# Tuning a nanobody against an Austwickia YCII-related protein

This site mixes hydrophobic side chains with many charged ones on a mostly helical surface, so a binder must cover the greasy parts without burying unpaired charges. The target is a YCII-related domain-containing protein from unclassified Austwickia. All structures and outcomes here are computed predictions, and real binding may differ.

Target sequence: MPFYAVQYTYTDDAQALEAGRPAHRDYIRSFVEPGLLRASGPYPGADPDSALLIFKADSEKIVQDIIENDPFTRDHLIARHSIHEWRPLIGVFADELDD

Starting nanobody: DVQLVESGGGLVQAGGSLRLSCAASGFTLSSWIMYWGRQAPGKGREWVSGIFPSSDSTAYASSVKGRFTISRDNAKNTLYLQMNNLKPEDTALYYCVKKPGGPPEERGPGGNKTYWGQGTQVTVSS

Backbone model:
């Protein structure tokens, strides 16, 4: 099961982001129990506001579906995103890589 | 009111099949990410399978892939889990889950919350 690194770049609408953050946070957190979300967090002090999300999923399609259904995406608060398959060759996730 | 009511559990011999149903009310099931989870005695909750609204993409835990199939019937607002080639390790309380998110127009009370059914027991004898 591959890993995926996702980066979000948010819009500059701070009030809308603050209002929508509880729904977004609950949504993203809901993927922890299934093992699909491995880590998520903002880049402190980044301008524009941005975040890193690390997924472990059967395909990029599943990661795309998660992003498309994010309340932040549906509310047009994500200015852009990227998805890259990521191989954690060194670190605490290295033992979870497929052969 | 969001309600999730599971049915179809029971006692079955290893190698057998069951179909679980989750009748949903208070929301349009096809507009939301839905999944099945399970909890075996003395263990934590385990994710089993999920289905996505727009793409109808499905995903499965490695332990059930090839044996279980998630589906839905939009006319009945019902989620299904077809379980084939059941093993004793599949013994658990099975529950359906409505994930947070979904269409902005449907995010009324509880749109920010995960909703859980009460579950249906599946017991697989060897």
């Amino acid at each position: 099961m591959p890993f995926y690194a996702v980066q979000y770049t948010y819009t500059d609408d701070a009030q809308a982001l603050e209002a929508g953050r509880p729904a977004h946070r609950d949504y993203i957190r809901s993927f922890v129990e299934p093992g699909l979300l491995r880590a998520s967090g903002p880049y402190p002090g980044a301008d524009p506001d941005s975040a890193l999300l690390i997924f472990k999923a059967d395909s990029e399609k599943i990661v795309q579906d998660i992003i498309e259904n994010d309340p932040f995406t549906r509310d047009h608060l994500i200015a852009r995103h990227s998805i890259h398959e990521w191989r954690p060759l060194i670190g605490v996730f290295a033992d979870e890589l497929d052969d | 009111d969001v309600q999730l009511v599971e049915s179809g559990g029971g006692l079955v011999q290893a190698g057998g099949s069951l179909r679980l149903s989750c009748a949903a009310s208070g929301f349009t099931l096809s507009s939301w990410i839905m999944y099945w989870g399970r909890q075996a005695p003395g263990k934590g909750r385990e994710w089993v399978s999920g289905i996505f609204p727009s793409s109808d993409s499905t995903a499965y835990a490695s332990s059930v892939k090839g044996r279980f199939t998630i589906s839905r019937d939009n006319a009945k607002n019902t989620l299904y889990l077809q379980m084939n080639n059941l093993k004793p390790e599949d013994t658990a309380l099975y529950y359906c889950v409505k994930k947070p998110g979904g269409p902005p127009e449907e995010r009324g009370p509880g749109g920010n919350k995960t909703y859980w059914g009460q579950g249906t027991q599946v017991t697989v004898s060897s």

Each variant is compared with the parent sequence, meaning the best design so far. Swaps are always in the binder.

## F52I + S55A + K99D

In CDR2, Phe52 rests on target Ile62, Asp65 and Ile66, and Ser55 hydrogen-bonds to Asp65. In CDR3, Lys99 bonds to the backbone of target Ser30. Predicted affinity is far lower, with no reliable binding mode. Lost aromatic packing and lost hydrogen bonds could both contribute.

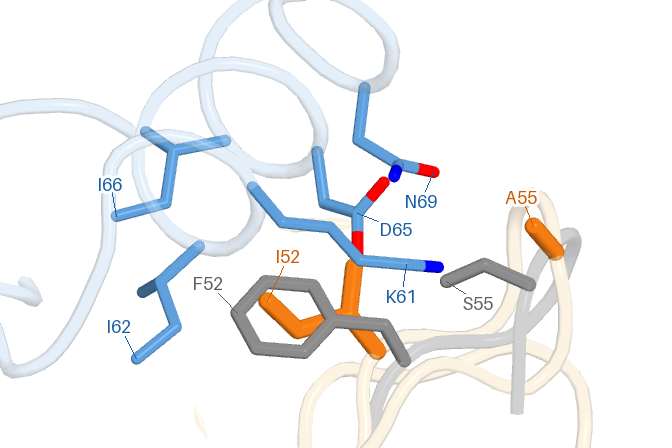
F52I + S55A near target Ile62, Asp65 and Ile66, with old side chains gray, new ones orange and target residues blue. The close-ups each come from a single predicted structure, whose polar contacts are dashed; a bond that most other predictions lack is treated as absent in the text.

## F52E + S55N + P103G

The same CDR2 contacts change, along with CDR3's Pro103, which grazes target Arg74. The result is much lower predicted affinity and an uncertain placement. Glutamate probably suits neither the target's isoleucines nor its acidic Asp65.

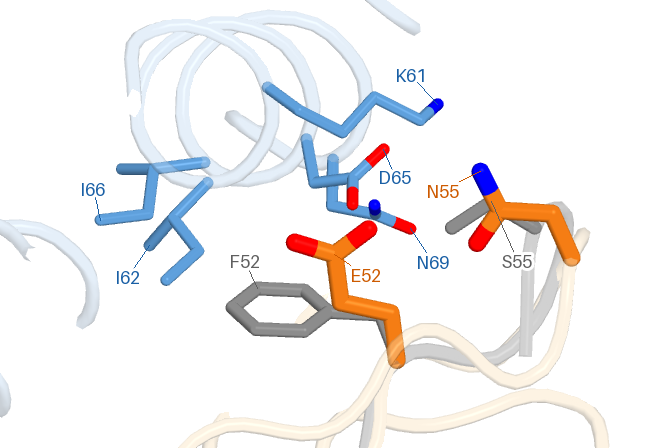
F52E + S55N overlaid on the parent pose, near target Ile62, Asp65 and Ile66.

## F52K + P100Y

Lysine replaces the Phe52 ring, and tyrosine replaces Pro100, which lies against target Asp26, Tyr27 and Ser30. Predicted affinity drops sharply, leaving no dependable pose. Lysine could pair with Asp65 but may cover the isoleucines poorly, while tyrosine may crowd CDR3.

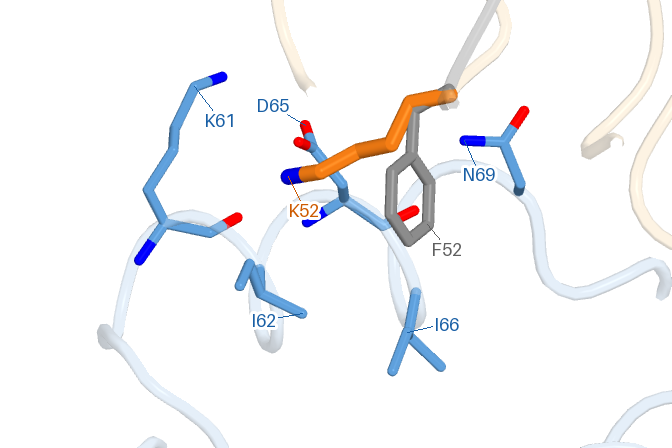
F52K overlaid on the parent pose, near target Ile62, Asp65 and Ile66.

## S55K + K99L + P109R

Ser55 and Lys99 hydrogen-bond to target Asp65 and Ser30 respectively, while CDR3's Pro109 has no stable partner. Predicted affinity is higher, and this becomes the parent sequence.

Leu99 now meets target Phe31, while Lys55 and Arg109 make no lasting contact. Hydrophobic packing and added positive charge near an acidic surface may outweigh the losses, which include binder Lys65's salt bridge to target Asp58.

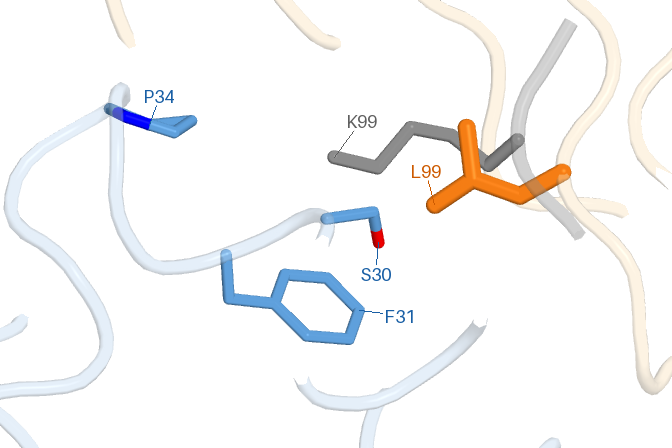
K99L beside target Ser30, Phe31 and Pro34.

## P103S + T114I

In CDR3, Pro103 brushes target Arg74 and Thr114 has no consistent contact. This pair lowers predicted affinity. Ser103 still brushes Arg74 and Ile114 reaches target Ser30, so the contacts do not explain the loss.

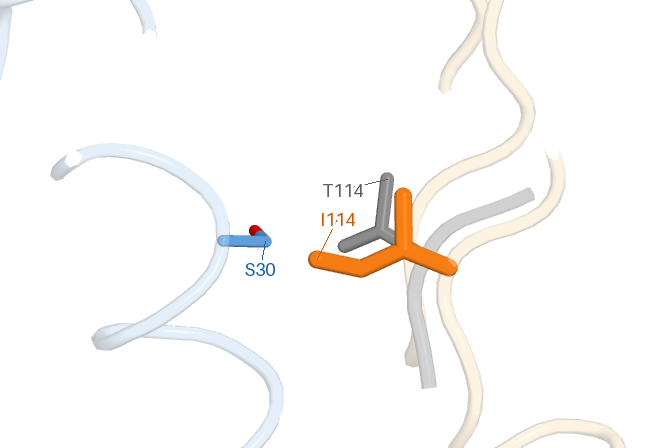
T114I beside target Ser30, with the old binder overlaid on the new pose.

## F52D + R107L

Phe52 covers target Asp65 and Ile66, while CDR3's Arg107 pairs with target Asp75, close to the like-charged Arg74. Predicted affinity is far lower, and the pose is unresolved. Placing acid against acid while deleting a salt bridge is a likely cause.

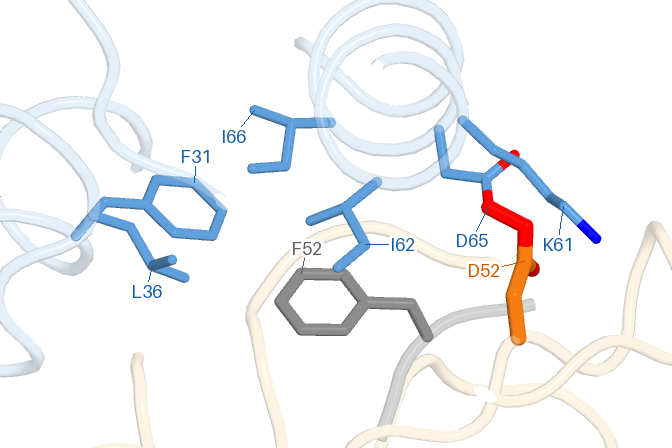
F52D near target Ile62, Asp65 and Ile66.

## P53K + S54Y

Within CDR2, Pro53 skims target Asn69 and Ser54 lacks a regular partner. Predicted affinity comes out lower. Both new residues make backbone hydrogen bonds to target Asp65, and Tyr54 leans on Lys61 and Asp65. However, binder Ile33 leaves target Tyr27, suggesting a costly shift in fit.

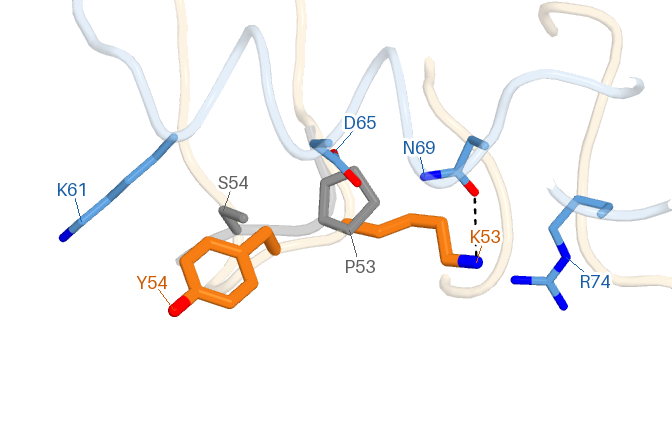
P53K + S54Y near target Lys61, Asp65 and Asn69.

## F52R + S57G + L99A

Phe52 sits on target Asp65 and Ile66, Ser57 grazes Lys61, and Leu99 contacts Phe31. Predicted affinity falls steeply, without a trustworthy pose. Stripping hydrophobic contact from both CDR2 and CDR3 may be responsible.

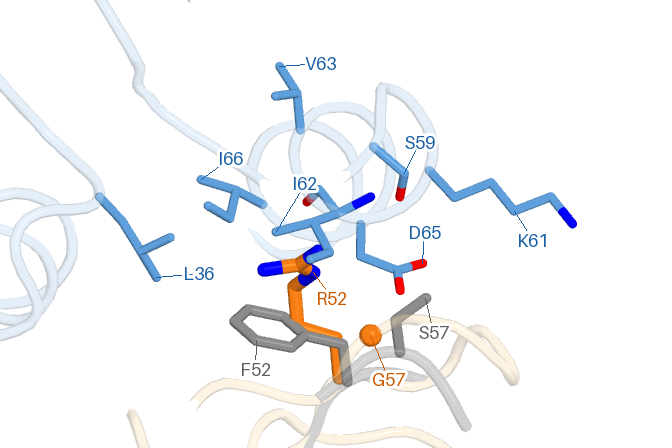
F52R + S57G overlaid on the parent pose, near target Lys61, Asp65 and Ile66.

## F52L + P100L + P104S

Alongside Phe52, this swaps CDR3 prolines that lightly touch target Tyr27 and Arg74. The variant has much lower predicted affinity and no settled placement. Leucine keeps position 52 hydrophobic, so ring shape or proline stiffness may be what is missing.

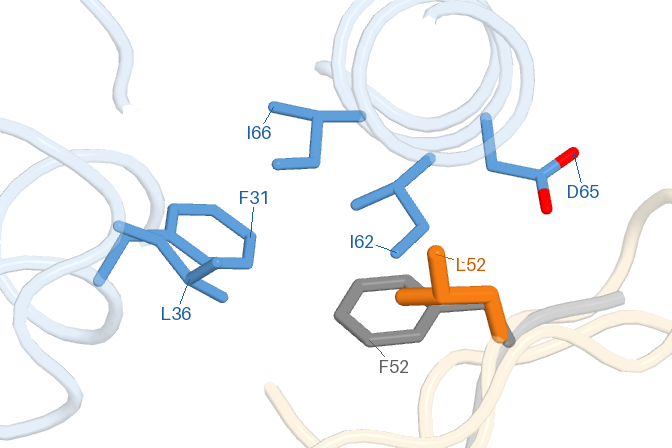
F52L overlaid on the parent pose, near target Asp65 and Ile66.

## T58D + G102K

CDR2's Thr58 has no persistent contact, and CDR3's Gly102 just reaches target Arg74. Predicted affinity is lower, although Lys102 gains a salt bridge to target Asp75 and backbone hydrogen bonds to Asn69 and Arg74. The new aspartate approaches the target's own Asp58, so repulsion, or the loss of glycine's flexibility, may outweigh those gains.

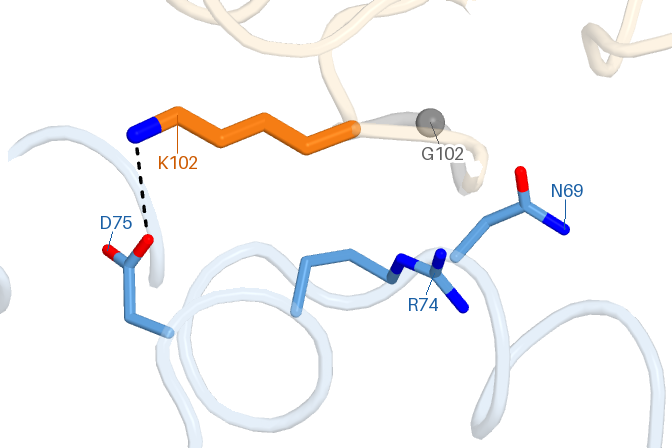
G102K beside target Asn69, Arg74 and Asp75.

## I33L + F52W + R107Y

CDR1's Ile33 touches target Tyr27 and Asn69, Phe52 covers Asp65 and Ile66, and Arg107 pairs with Asp75. A large fall in predicted affinity follows, with no credible pose. Tryptophan may be too bulky, and tyrosine cannot replace the salt bridge.

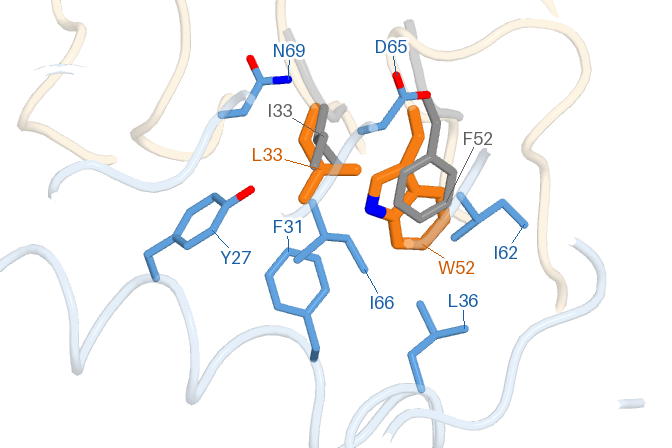
I33L + F52W overlaid on the parent pose, near target Tyr27, Ile66 and Asn69.

## I33T + P103S

Ile33 lies against target Tyr27 and Asn69, and Pro103 skims Arg74. Predicted affinity is far higher, making this the parent sequence.

Thr33 keeps the Tyr27 contact and Ser103 still skims Arg74. Binder Leu99 gains target Tyr27, while Pro100 and Asn112 reach target Ala23. Smaller, more polar threonine may let the loops seat better. P103S also appeared in a losing variant, which points toward I33T without isolating it.

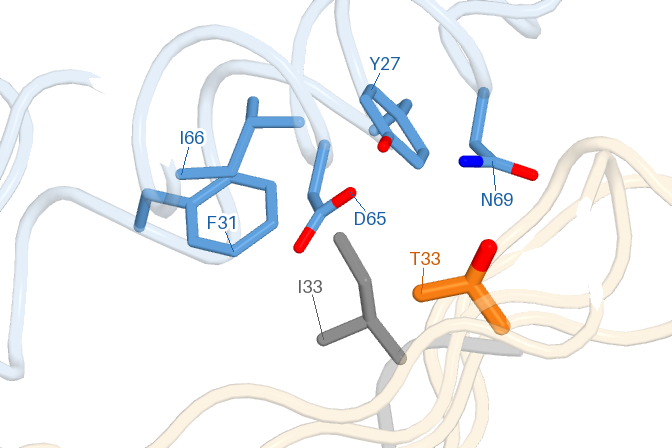
I33T near target Tyr27, Phe31 and Asn69.

## K55S + N112S

In this parent, Lys55 forms a salt bridge with target Glu68, and Asn112 rests on Ala23. The swaps leave predicted affinity much lower. Ser112 keeps its contact, but Ser55 only brushes target Asp65 and Glu68, making the lost charge pair the likelier cause.

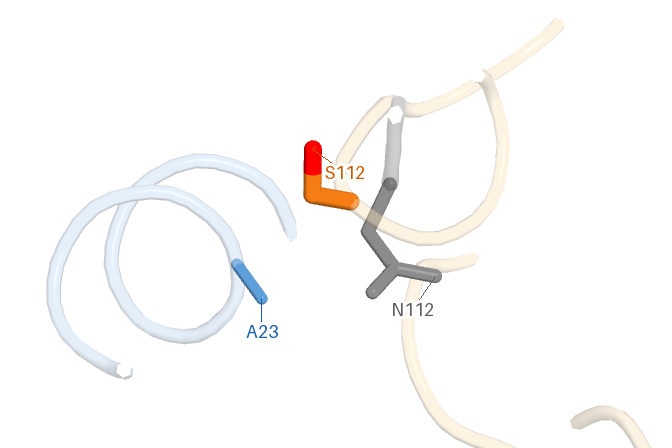
N112S beside target Ala23.

## F52Y + S57K + P100L

Phe52 now spans target Asp65, Ile66 and Asn69. Ser57 hydrogen-bonds to target Lys61 and Asp65, and Pro100 meets Ala23, Asp26 and Tyr27. Predicted affinity is far lower, with the placement uncertain. The added hydroxyl, a lysine facing Lys61, or a reshaped CDR3 could each interfere.

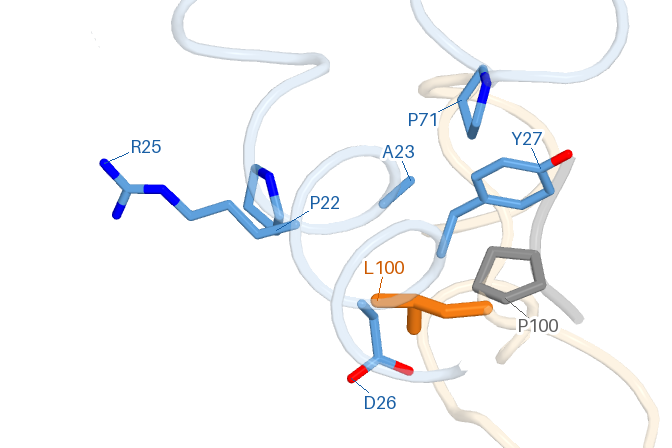
P100L overlaid on the parent pose, near target Ala23, Asp26 and Tyr27.

## F52T + T58S

Phe52 changes together with Thr58, which makes a backbone hydrogen bond to target Lys61. Predicted affinity ends up much lower. Thr52 retains target Asp65 and Asn69 but misses Ile66, and Ser58 only grazes Lys61 and Asp65. Binder Thr33 also loses target Tyr27, and Ser54 its bond to Asn69, suggesting that the ring helps seat its neighbours.

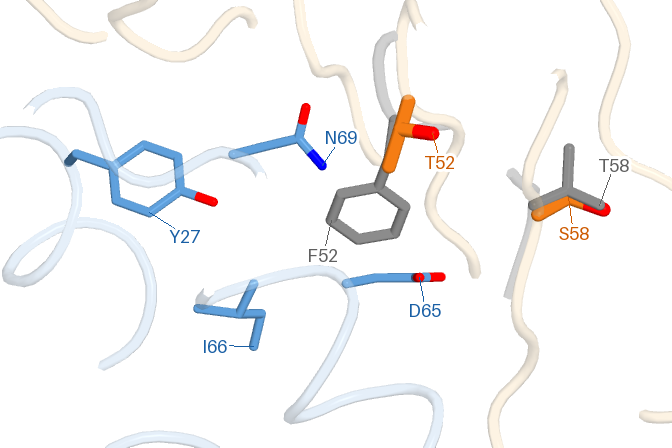
F52T + T58S near target Asp65, Ile66 and Asn69.

## Y35N + F52H

CDR1's Tyr35 bonds to the backbone of target Ser30 and touches Phe31, while Phe52 covers the patch around Ile66. Replacing both gives far lower predicted affinity and no reliable pose. Smaller polar residues probably cover these hydrophobic surfaces poorly.

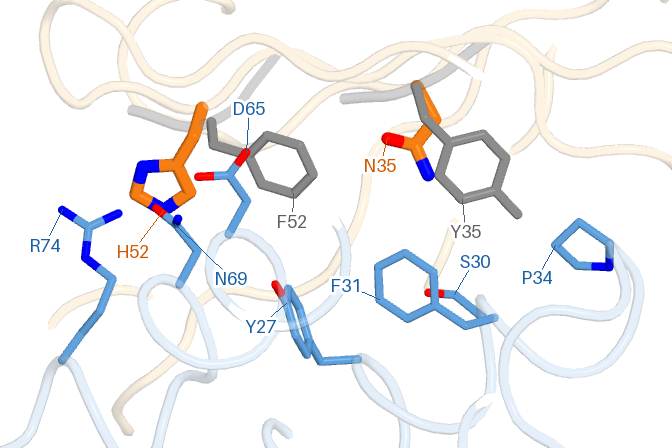
Y35N + F52H overlaid on the parent pose, near target Ser30, Phe31 and Asp65.

## P53I + G110V + T114I

Pro53 brushes target Asn69 and Arg74, and CDR3's Gly110 has no stable partner. Thr114 hydrogen-bonds to target Asp26 and touches Ser30. Predicted affinity is higher, and the swaps are kept.

Ile53 lies against Arg74 and makes a backbone hydrogen bond to Asn69, Ile114 rests on Asp26, and Val110 finds no partner. Binder Thr33 trades Tyr27 for a hydrogen bond to Asn69, while framework Trp47 moves from target Pro34 to Phe31. Better seating around Asn69 may explain the gain. T114I was also part of an earlier loss, so its own contribution is unclear.

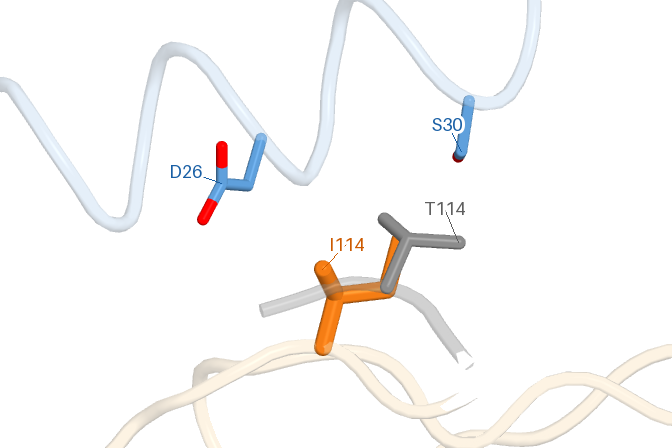
T114I beside target Asp26 and Ser30.

## The resulting nanobody

The best design carries I33T + P53I + S55K + K99L + P103S + P109R + G110V + T114I. Its predicted affinity is far higher than the starting nanobody's, and its interface is modelled with confidence.

Final sequence: DVQLVESGGGLVQAGGSLRLSCAASGFTLSSWTMYWGRQAPGKGREWVSGIFISKDSTAYASSVKGRFTISRDNAKNTLYLQMNNLKPEDTALYYCVKLPGGSPEERGRVGNKIYWGQGTQVTVSS

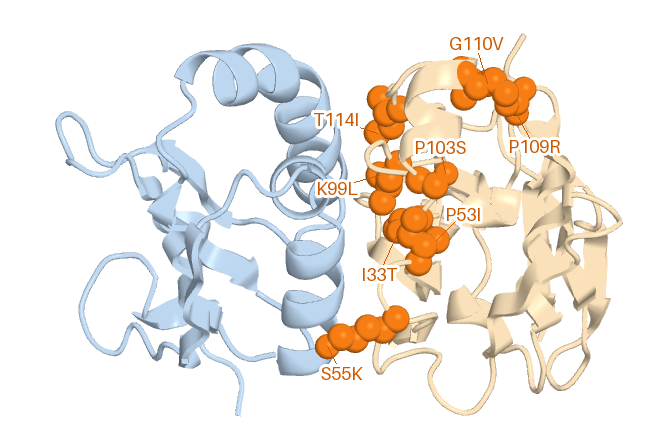
The final complex, with target pale blue, binder pale orange and side chains changed from the start as orange spheres.

## What this target wants

The predictions favor a hydrophobic centre: binder Phe52 on target Ile66, Tyr35, Trp47 and Leu99 around target Phe31, and compact Pro100 against target Ala23 and Tyr27. Every variant replacing Phe52 has far lower predicted affinity, even with another aromatic there, although each carries other swaps too.

Around that centre, they favor small hydrogen-bonding residues, with Thr33 and Ser54 facing target Asn69 and Ser57 facing Lys61 and Asp65. They also favor matched charges, with binder Arg45, Lys55 and Arg107 meeting target Glu33, Glu68 and Asp75 respectively.

They argue against acids near target Asp58 or Asp65, shrinking the central hydrophobic residues, and removing the Lys55 or Arg107 charges. Extra contacts at the edge are not enough in themselves, since several variants gain them and still lose predicted affinity.